# Nanobody recognition of a Silicimonas nucleotidyltransferase family protein

A cysteine near the end of a helix marks this site on a nucleotidyltransferase family protein from Silicimonas sp. The binder was a 120-residue nanobody, numbered sequentially along its chain. All structures and outcomes described here were computed, and none was checked by experiment.

Target sequence: MFVVIPAAGASRRMRGRDKLNETIHGHTVLQRQTNRALCLGCPVLVCLPEGGGGREHSLTGLSVEIVNVPDAAEGLGATLRAAARQALRKYPEDAMLVLLPDVPDITFTDIQSVQAAFKAAGGKTAARATDSKNAPGTPLILPPRVWHKFTELSGDRGGREALDGEKIIGVPLKDDRATRDLDTPEDWAEWRLKSDIPD

Starting nanobody: QVQLVESGGGLVQAGGSLRLSCAASGSDFRKYSMGWYRQAPGKQREVVATSSQLGIANYADSVKGRFTISRDNDKNTVDLQMNNLKPEDTADYYCRAALNLPGKRPLDYWGQGTQVTVSS

The predicted pose of the binder on its target:
């Protein structure tokens, strides 16, 4: 299994700030999610915009593979395409775990619960976290047969066309942690007032 | 290669405390993701706590608030402080070290384990 952290997208609603550089307990959101992924003991691919976009500083001293995404402005599909093309050379028979960097409430145990469901189903059926209302979120785990299709994604679809007709095991997580992303400074301010912020 | 040696296990009464220590060999300790795992008889091995390269901690829900993981990159140790112990914490406890190597399979090392028994 290898992890893909799609960190090449723009922070358009942050009014000049980069949401992946927001800090929690002295570490950026991107640092925290990357460190959590590294604790899984899997290869970790971090997708960055061309030139790094100022996010590469969050990865200093971390043993990750960088995926450069020069066409990241096309959307998440371009990012997943670049990740899949790079991963196909080294990990062609491994499952892909997609972990979004901007879902700060996801815990290490949450990721492992999705891994457990994927393994229990025989490793050939996709699995994903959902919120308590079954809205689809991350992590998302894809068998090789499915994520190999990402090599030909169009840039704006985020993998949906490759998932058409695929069975996906839903793993409901507590509350909305699987789907809660923080897109505005107001979202961040509200989130920081919570008493149960993960370490 | 890395060798991991656990210590500090033993018998303790419910409500008591223990401190486990894992000593790691090697000069590249700072690059490892460290963790404590446990396995009760007849059960699968499960995560207890992890400490990333930056010392960012993660905990299983069952131990959050009772257990604290800490690492010392100068002494090459990772410790697990276990407070308010319960009989269900009875298990073999294992230290894990994972080193990610870009473009290669990660290296994954396990200690031999230390037994913790919590009596009621």
């Amino acid at each position: 299994m290898f992890v893909v952290i799609p960190a090449a997208g723009a922070s358009r609603r942050m009014r000049g700030r980069d949401k992946l550089n927001e800090t929690i307990h002295g570490h950026t959101v991107l640092q925290r999610q990357t460190n959590r992924a590294l604790c899984l003991g899997c290869p970790v691919l971090v997708c960055l915009p061309e030139g790094g976009g100022g996010r590469e500083h969050s990865l200093t001293g971390l043993s990750v593979e960088i995926v450069n995404v020069p066409d990241a402005a096309e959307g998440l599909g371009a990012t997943l395409r670049a990740a899949a093309r790079q991963a196909l050379r080294k990990y062609p028979e491994d499952a892909m775990l997609v972990l979004l960097p901007d879902v700060p409430d996801i815990t290490f145990t949450d990721i492992q619960s999705v891994q457990a469901a994927f393994k229990a189903a025989g490793g050939k059926t996709a699995a994903r976290a959902t919120d308590s209302k079954n809205a689809p979120g991350t992590p998302l785990i894809l068998p090789p047969r499915v994520w190999h299709k990402f090599t030909e994604l169009s840039g704006d679809r985020g993998g949906r066309e490759a998932l058409d007709g695929e069975k996906i095991i839903g793993v409901p997580l507590k509350d909305d942690r699987a789907t809660r992303d923080l897109d505005t400074p107001e979202d961040w301010a509200e989130w920081r007032l919570k008493s149960d912020i993960p370490d | 290669q890395v060798q991991l040696v656990e210590s500090g296990g033993g018998l303790v009464q419910a409500g008591g405390s223990l401190r486990l220590s894992c000593a790691a060999s090697g000069s590249d300790f700072r690059k490892y993701s460290m963790g404590w795992y446990r396995q009760a008889p007849g059960k699968q091995r499960e995560v207890v706590a992890t400490s990333s390269q930056l010392g960012i901690a993660n905990y299983a829900d069952s131990v959050k608030g009772r257990f604290t993981i800490s690492r010392d990159n100068d002494k090459n140790t990772v410790d697990l402080q276990m407070n308010n112990l319960k009989p269900e914490d009875t298990a073999d406890y294992y230290c894990r070290a994972a080193l990610n190597l870009p473009g290669k399979r990660p290296l994954d090392y396990w200690g031999q384990g230390t037994q913790v028994t919590v009596s009621s």

1. The first step, L54Q, replaced a CDR2 leucine lying against target His27, Gln31 and Asn35. Predicted binding was improved, and the mutation was kept. Gln54 touched target Leu62 and hydrogen-bonded to Gln31, Asn35 and the Thr60 backbone, suggesting that an amide suited this polar patch better than a hydrocarbon.

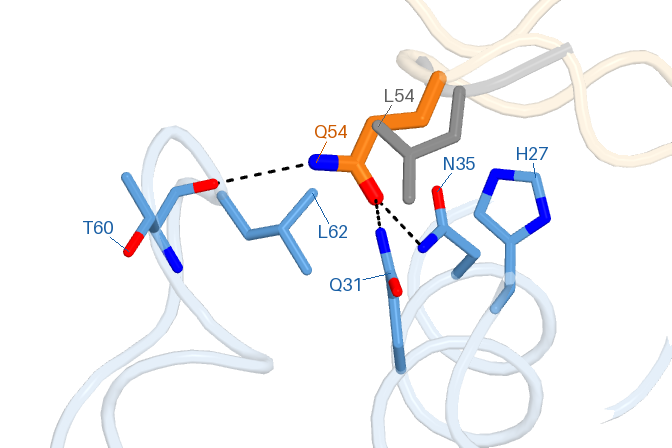
L54Q beside target Gln31, Asn35 and Thr60, with the old side chain gray, the new one orange and target residues blue. Throughout, dashed lines are the polar contacts of just the one model drawn; the description keeps to bonds found in a majority of the models.

2. P106F changed a CDR3 proline resting on target Gly41, Cys42 and Pro43. The variant was far inferior by the score. Phenylalanine retained the first two contacts but lost Pro43. Proline's compact ring and constrained backbone probably fitted this target loop better.

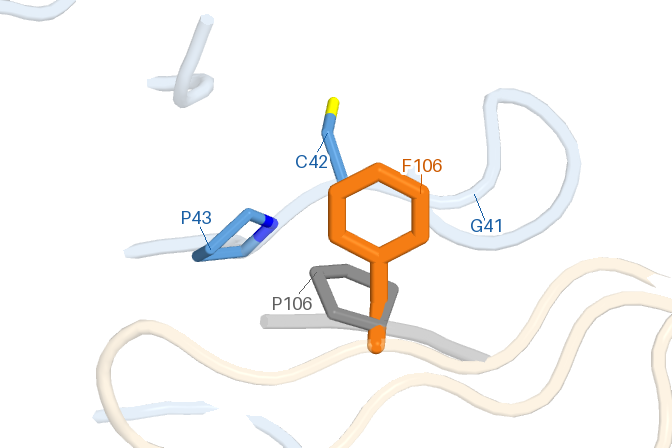
P106F with target Gly41, Cys42 and Pro43.

3. T50V/Q53L/G103Y altered three residues. In CDR2, Thr50 touched target Cys39 and Phe108, while Gln53 met Leu62 and bonded to the Gly61 backbone; in CDR3, Gly103 grazed Glu65, Lys90 and Tyr91. Predicted binding was unchanged, and the set was dropped. Val50 preserved its contacts, Leu53 kept only Leu62, and Tyr103 lay against Glu65 and Lys90. Gains and losses may have cancelled.

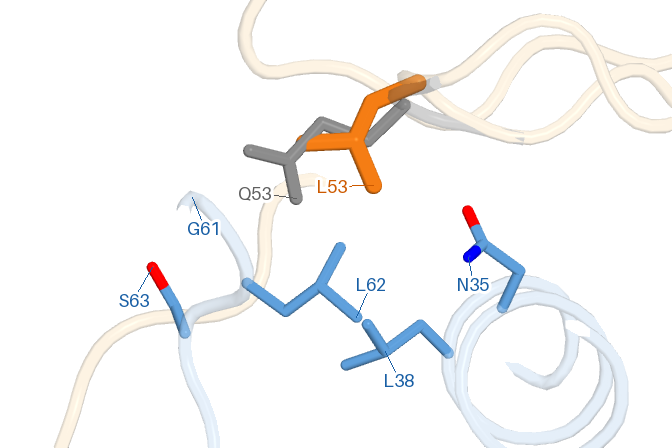
Q53L with target Gly61, Leu62 and Ser63.

4. R105Y replaced a CDR3 arginine that had no persistent target contact in the best design so far. It was predicted to be neutral and was not retained. Tyrosine touched target Pro43 and Tyr91 and hydrogen-bonded to Asp94, so added contacts alone brought no advantage.

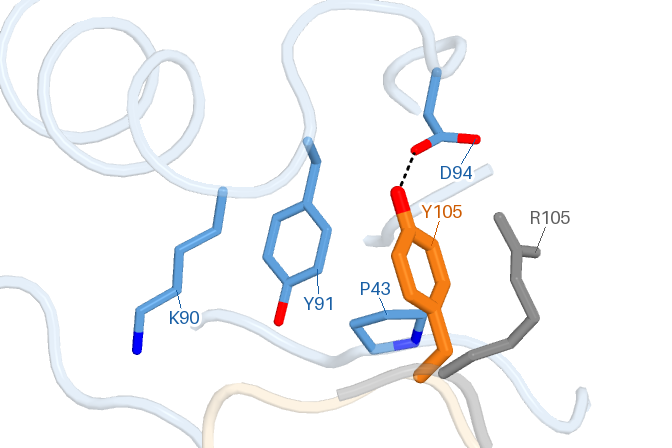
R105Y with target Pro43, Tyr91 and Asp94.

5. S52I removed a CDR2 hydroxyl bonded to target Asn35. The calculation disfavored it. Isoleucine touched Asn35, Leu38 and Cys39, while binder Gln54 lost its bonds to Gln31 and Asn35, and binder Gln53 took over those partners. The bulkier, nonpolar residue apparently disturbed a useful hydrogen-bond network.

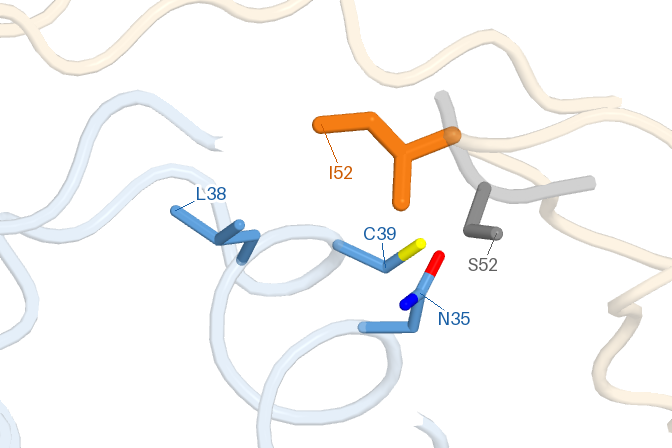
S52I with target Asn35, Leu38 and Cys39.

6. P106Y returned to the proline against target Gly41, Cys42 and Pro43. This variant underperformed in silico. Like phenylalanine, tyrosine missed Pro43, supporting the inference that a large aromatic ring fitted poorly here.

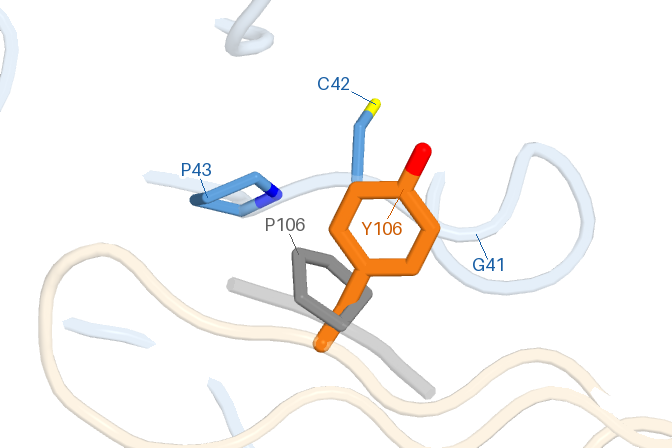
P106Y with target Gly41, Cys42 and Pro43.

7. I56R replaced the CDR2 isoleucine nestled among target His27, Arg32 and Asn35. It was predicted to be strongly deleterious. The variant could not be placed reliably on the target, so its contacts were unknown. A long, positive side chain near target Arg32 was a plausible cause.

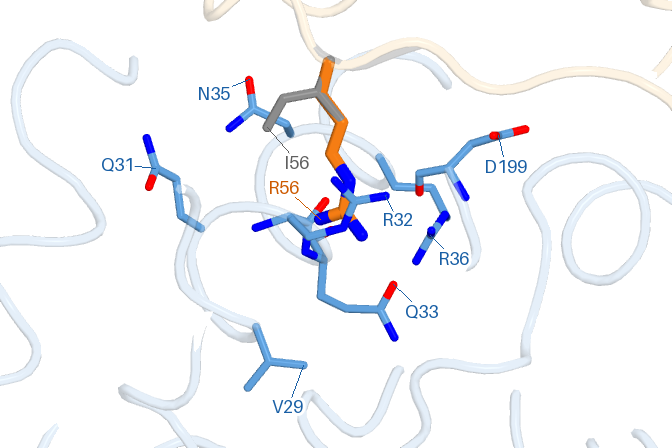
I56R, laid onto the earlier design's pose, with target Arg32, Asn35 and Arg36.

8. S33L enlarged a CDR1 serine touching target Cys39. Predicted binding was greatly reduced. Leucine also reached Leu38, but binder residues 53, 54 and 58 lost contacts with target Gly61, Asn35 and Phe108, respectively. Its bulk may have displaced CDR2.

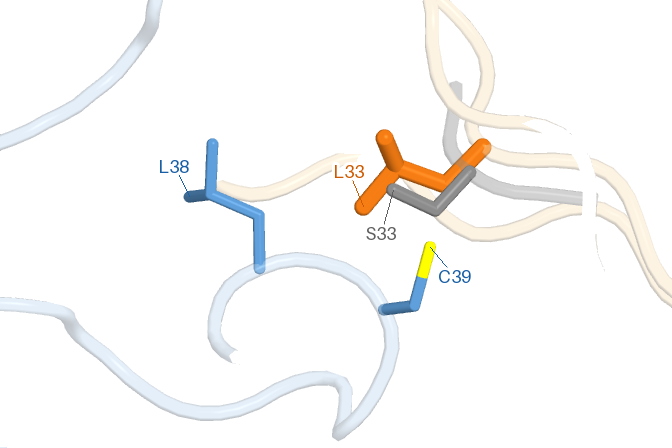
S33L with target Leu38 and Cys39.

9. R96I exchanged the CDR3 arginine that hydrogen-bonded to the backbone of target Leu40. The result was far inferior by the score. Isoleucine made no lasting target contact, probably because it lacked both the reach and the donor groups needed for backbone carbonyls at the helix end.

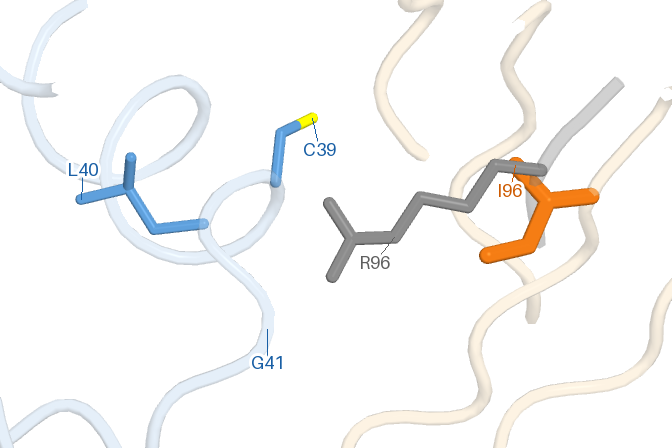
R96I with target Cys39, Leu40 and Gly41.

10. N58D altered a CDR2 asparagine that bonded to target Arg36 and touched Phe108 and Asp199. The variant outperformed the best design so far in silico and replaced it. Aspartate formed a salt bridge with Arg36, touched Thr107 and Phe108, and bonded to the Phe108 backbone. Adding a complementary charge with little change in shape likely explained the gain.

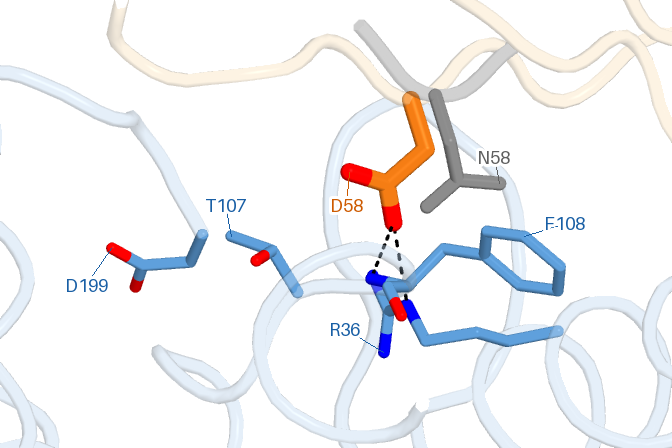
N58D with target Arg36, Thr107 and Phe108.

11. T50I/I56D/R96F changed Thr50, then touching target Phe108; Ile56, against His27, Arg32 and Asn35; and Arg96, bonded to the Cys39 and Leu40 backbones. The combination was strongly disfavored by the calculation. Ile50 touched Cys39 and Phe108, and Asp56 bonded to His27 and formed a salt bridge with Arg32, but Phe96 only brushed Cys39. Binder Ser52 and Gln54 also lost hydrogen bonds. Given step 9, losing Arg96 probably contributed, although the effects were not separated.

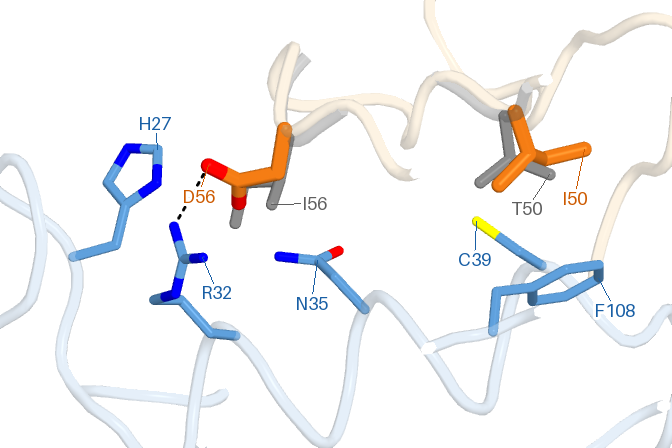
I56D and T50I with target His27, Arg32, Cys39 and Phe108.

12. Q53T/A57P/A98V replaced Gln53, bonded to the target Gly61 backbone; Ala57, a CDR2 residue with no regular target contact; and Ala98, which skimmed Gly41 from CDR3. The set was superior by the score, and all three mutations were carried forward. Thr53 only grazed Asn35 and Leu62, Pro57 remained out of contact, and Val98 settled against Gly41. Closer packing or a stiffer CDR2 may have helped, but no single mutation could be credited.

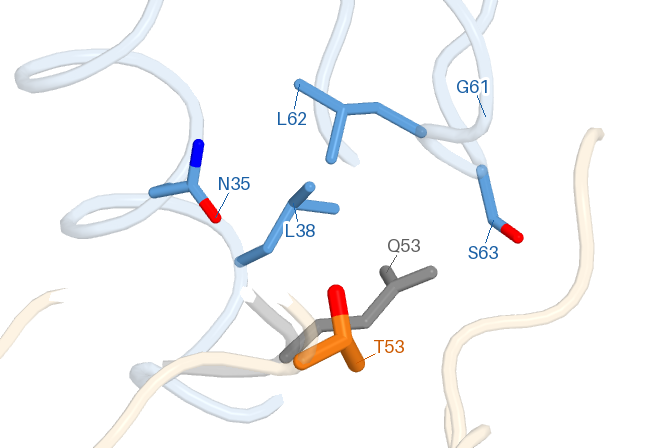
Q53T with target Asn35, Gly61 and Leu62.

13. S33T added a methyl group to the serine beside target Cys39. The calculation was indifferent, and serine stayed. Threonine touched both Leu38 and Cys39, as leucine had, which suggested that excess bulk, rather than contact with Leu38, caused the penalty in step 8.

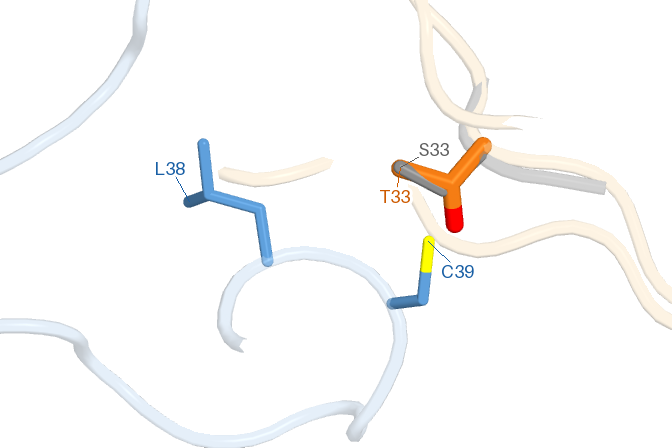
S33T with target Leu38 and Cys39.

14. T50I, now alone, replaced the threonine against target Cys39 and Phe108. It was predicted to be neutral and was set aside. Isoleucine kept both contacts, so the hydroxyl seemed dispensable and this mutation an unlikely main cause of the loss in step 11.

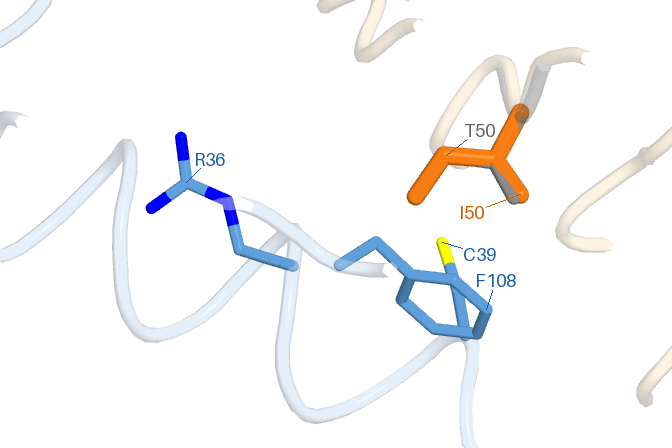
T50I with target Arg36, Cys39 and Phe108.

15. Y59L replaced a CDR2 tyrosine in marginal contact with target Thr107. Predicted binding was unchanged, and tyrosine remained. Leucine found no stable partner, consistent with a position at the edge of the interface.

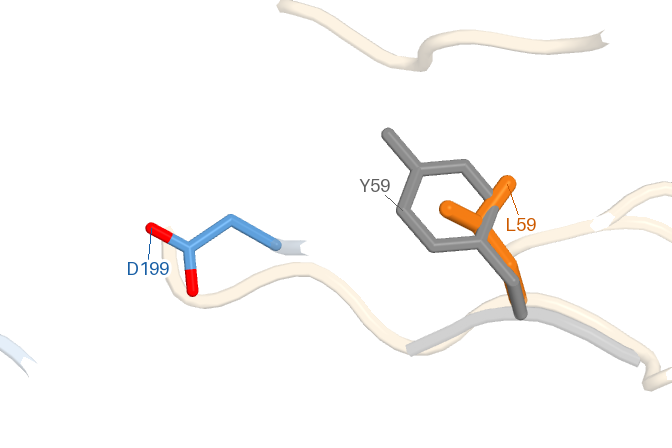
Y59L with target Asp199.

16. R105K shortened the arginine that, in the best design so far, formed a salt bridge with target Asp94. The variant performed about equally in silico and was not adopted. Lysine scarcely reached Asp94, implying, together with step 4, that this bridge contributed little.

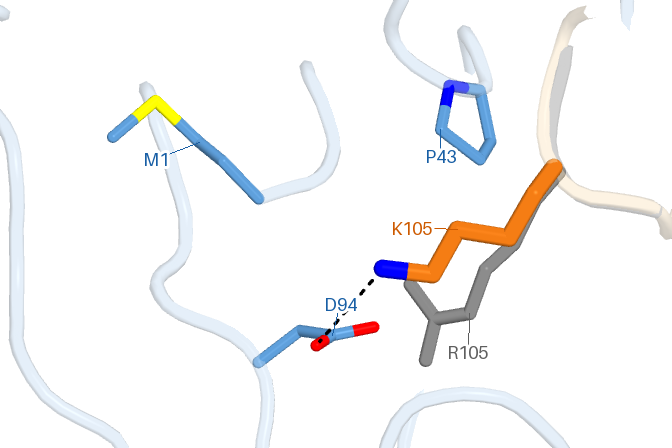
R105K with target Pro43 and Asp94.

17. S33R put arginine in place of the serine touching target Cys39. Predicted binding was sharply reduced. The nanobody adopted a different pose, in which Arg33 bonded to backbone groups near the target's C-terminus and formed a salt bridge with Asp199. The original site probably could not accommodate so large a residue.

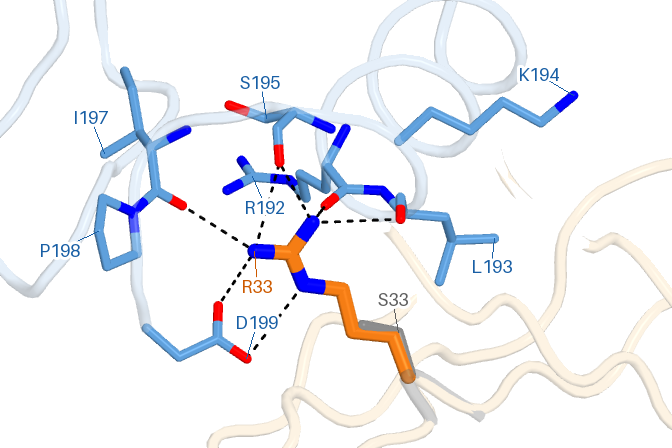
S33R, with the old binder laid onto the new pose, beside target Arg192, Leu193, Ser195, Ile197 and Asp199.

The best design overall came from step 12 and carried Q53T/L54Q/A57P/N58D/A98V. It was far superior to the start by the score, and its interface was predicted with confidence.

Final nanobody: QVQLVESGGGLVQAGGSLRLSCAASGSDFRKYSMGWYRQAPGKQREVVATSSTQGIPDYADSVKGRFTISRDNDKNTVDLQMNNLKPEDTADYYCRAVLNLPGKRPLDYWGQGTQVTVSS

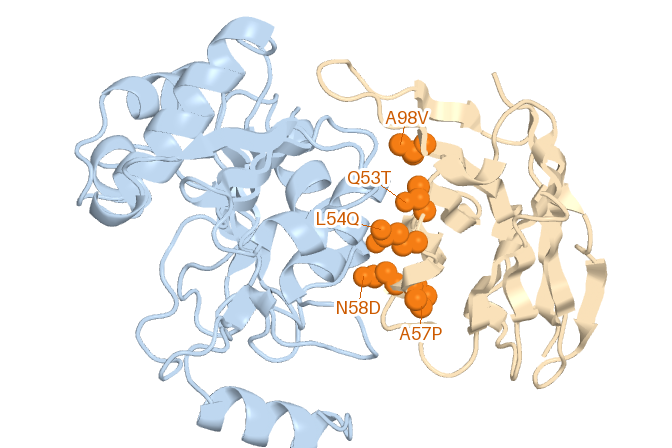
The final complex, with the target pale blue, the binder pale orange and side chains that differ from the start as orange spheres.

The predictions favored a binder that matched the polar face of the target helix. Ser52 and Gln54 supplied hydrogen bonds to target Asn35, with Gln54 also reaching Gln31; Asp58 complemented target Arg36; and Arg96 engaged the Cys39 and Leu40 backbones. Close packing completed the interface: Ile56 against target His27, Arg32 and Asn35, a small serine or threonine at binder position 33 beside Cys39, threonine or isoleucine at position 50 against Cys39 and Phe108, and Pro106 on the Gly41–Pro43 loop. Val98 also met that loop, although it was favored only as part of a set.

The calculations argued against large side chains at binder position 33, isoleucine at 52, arginine at 56, loss of Arg96 and aromatic rings at 106. Positions 59 and 105 tolerated the substitutions tried but offered no predicted gain.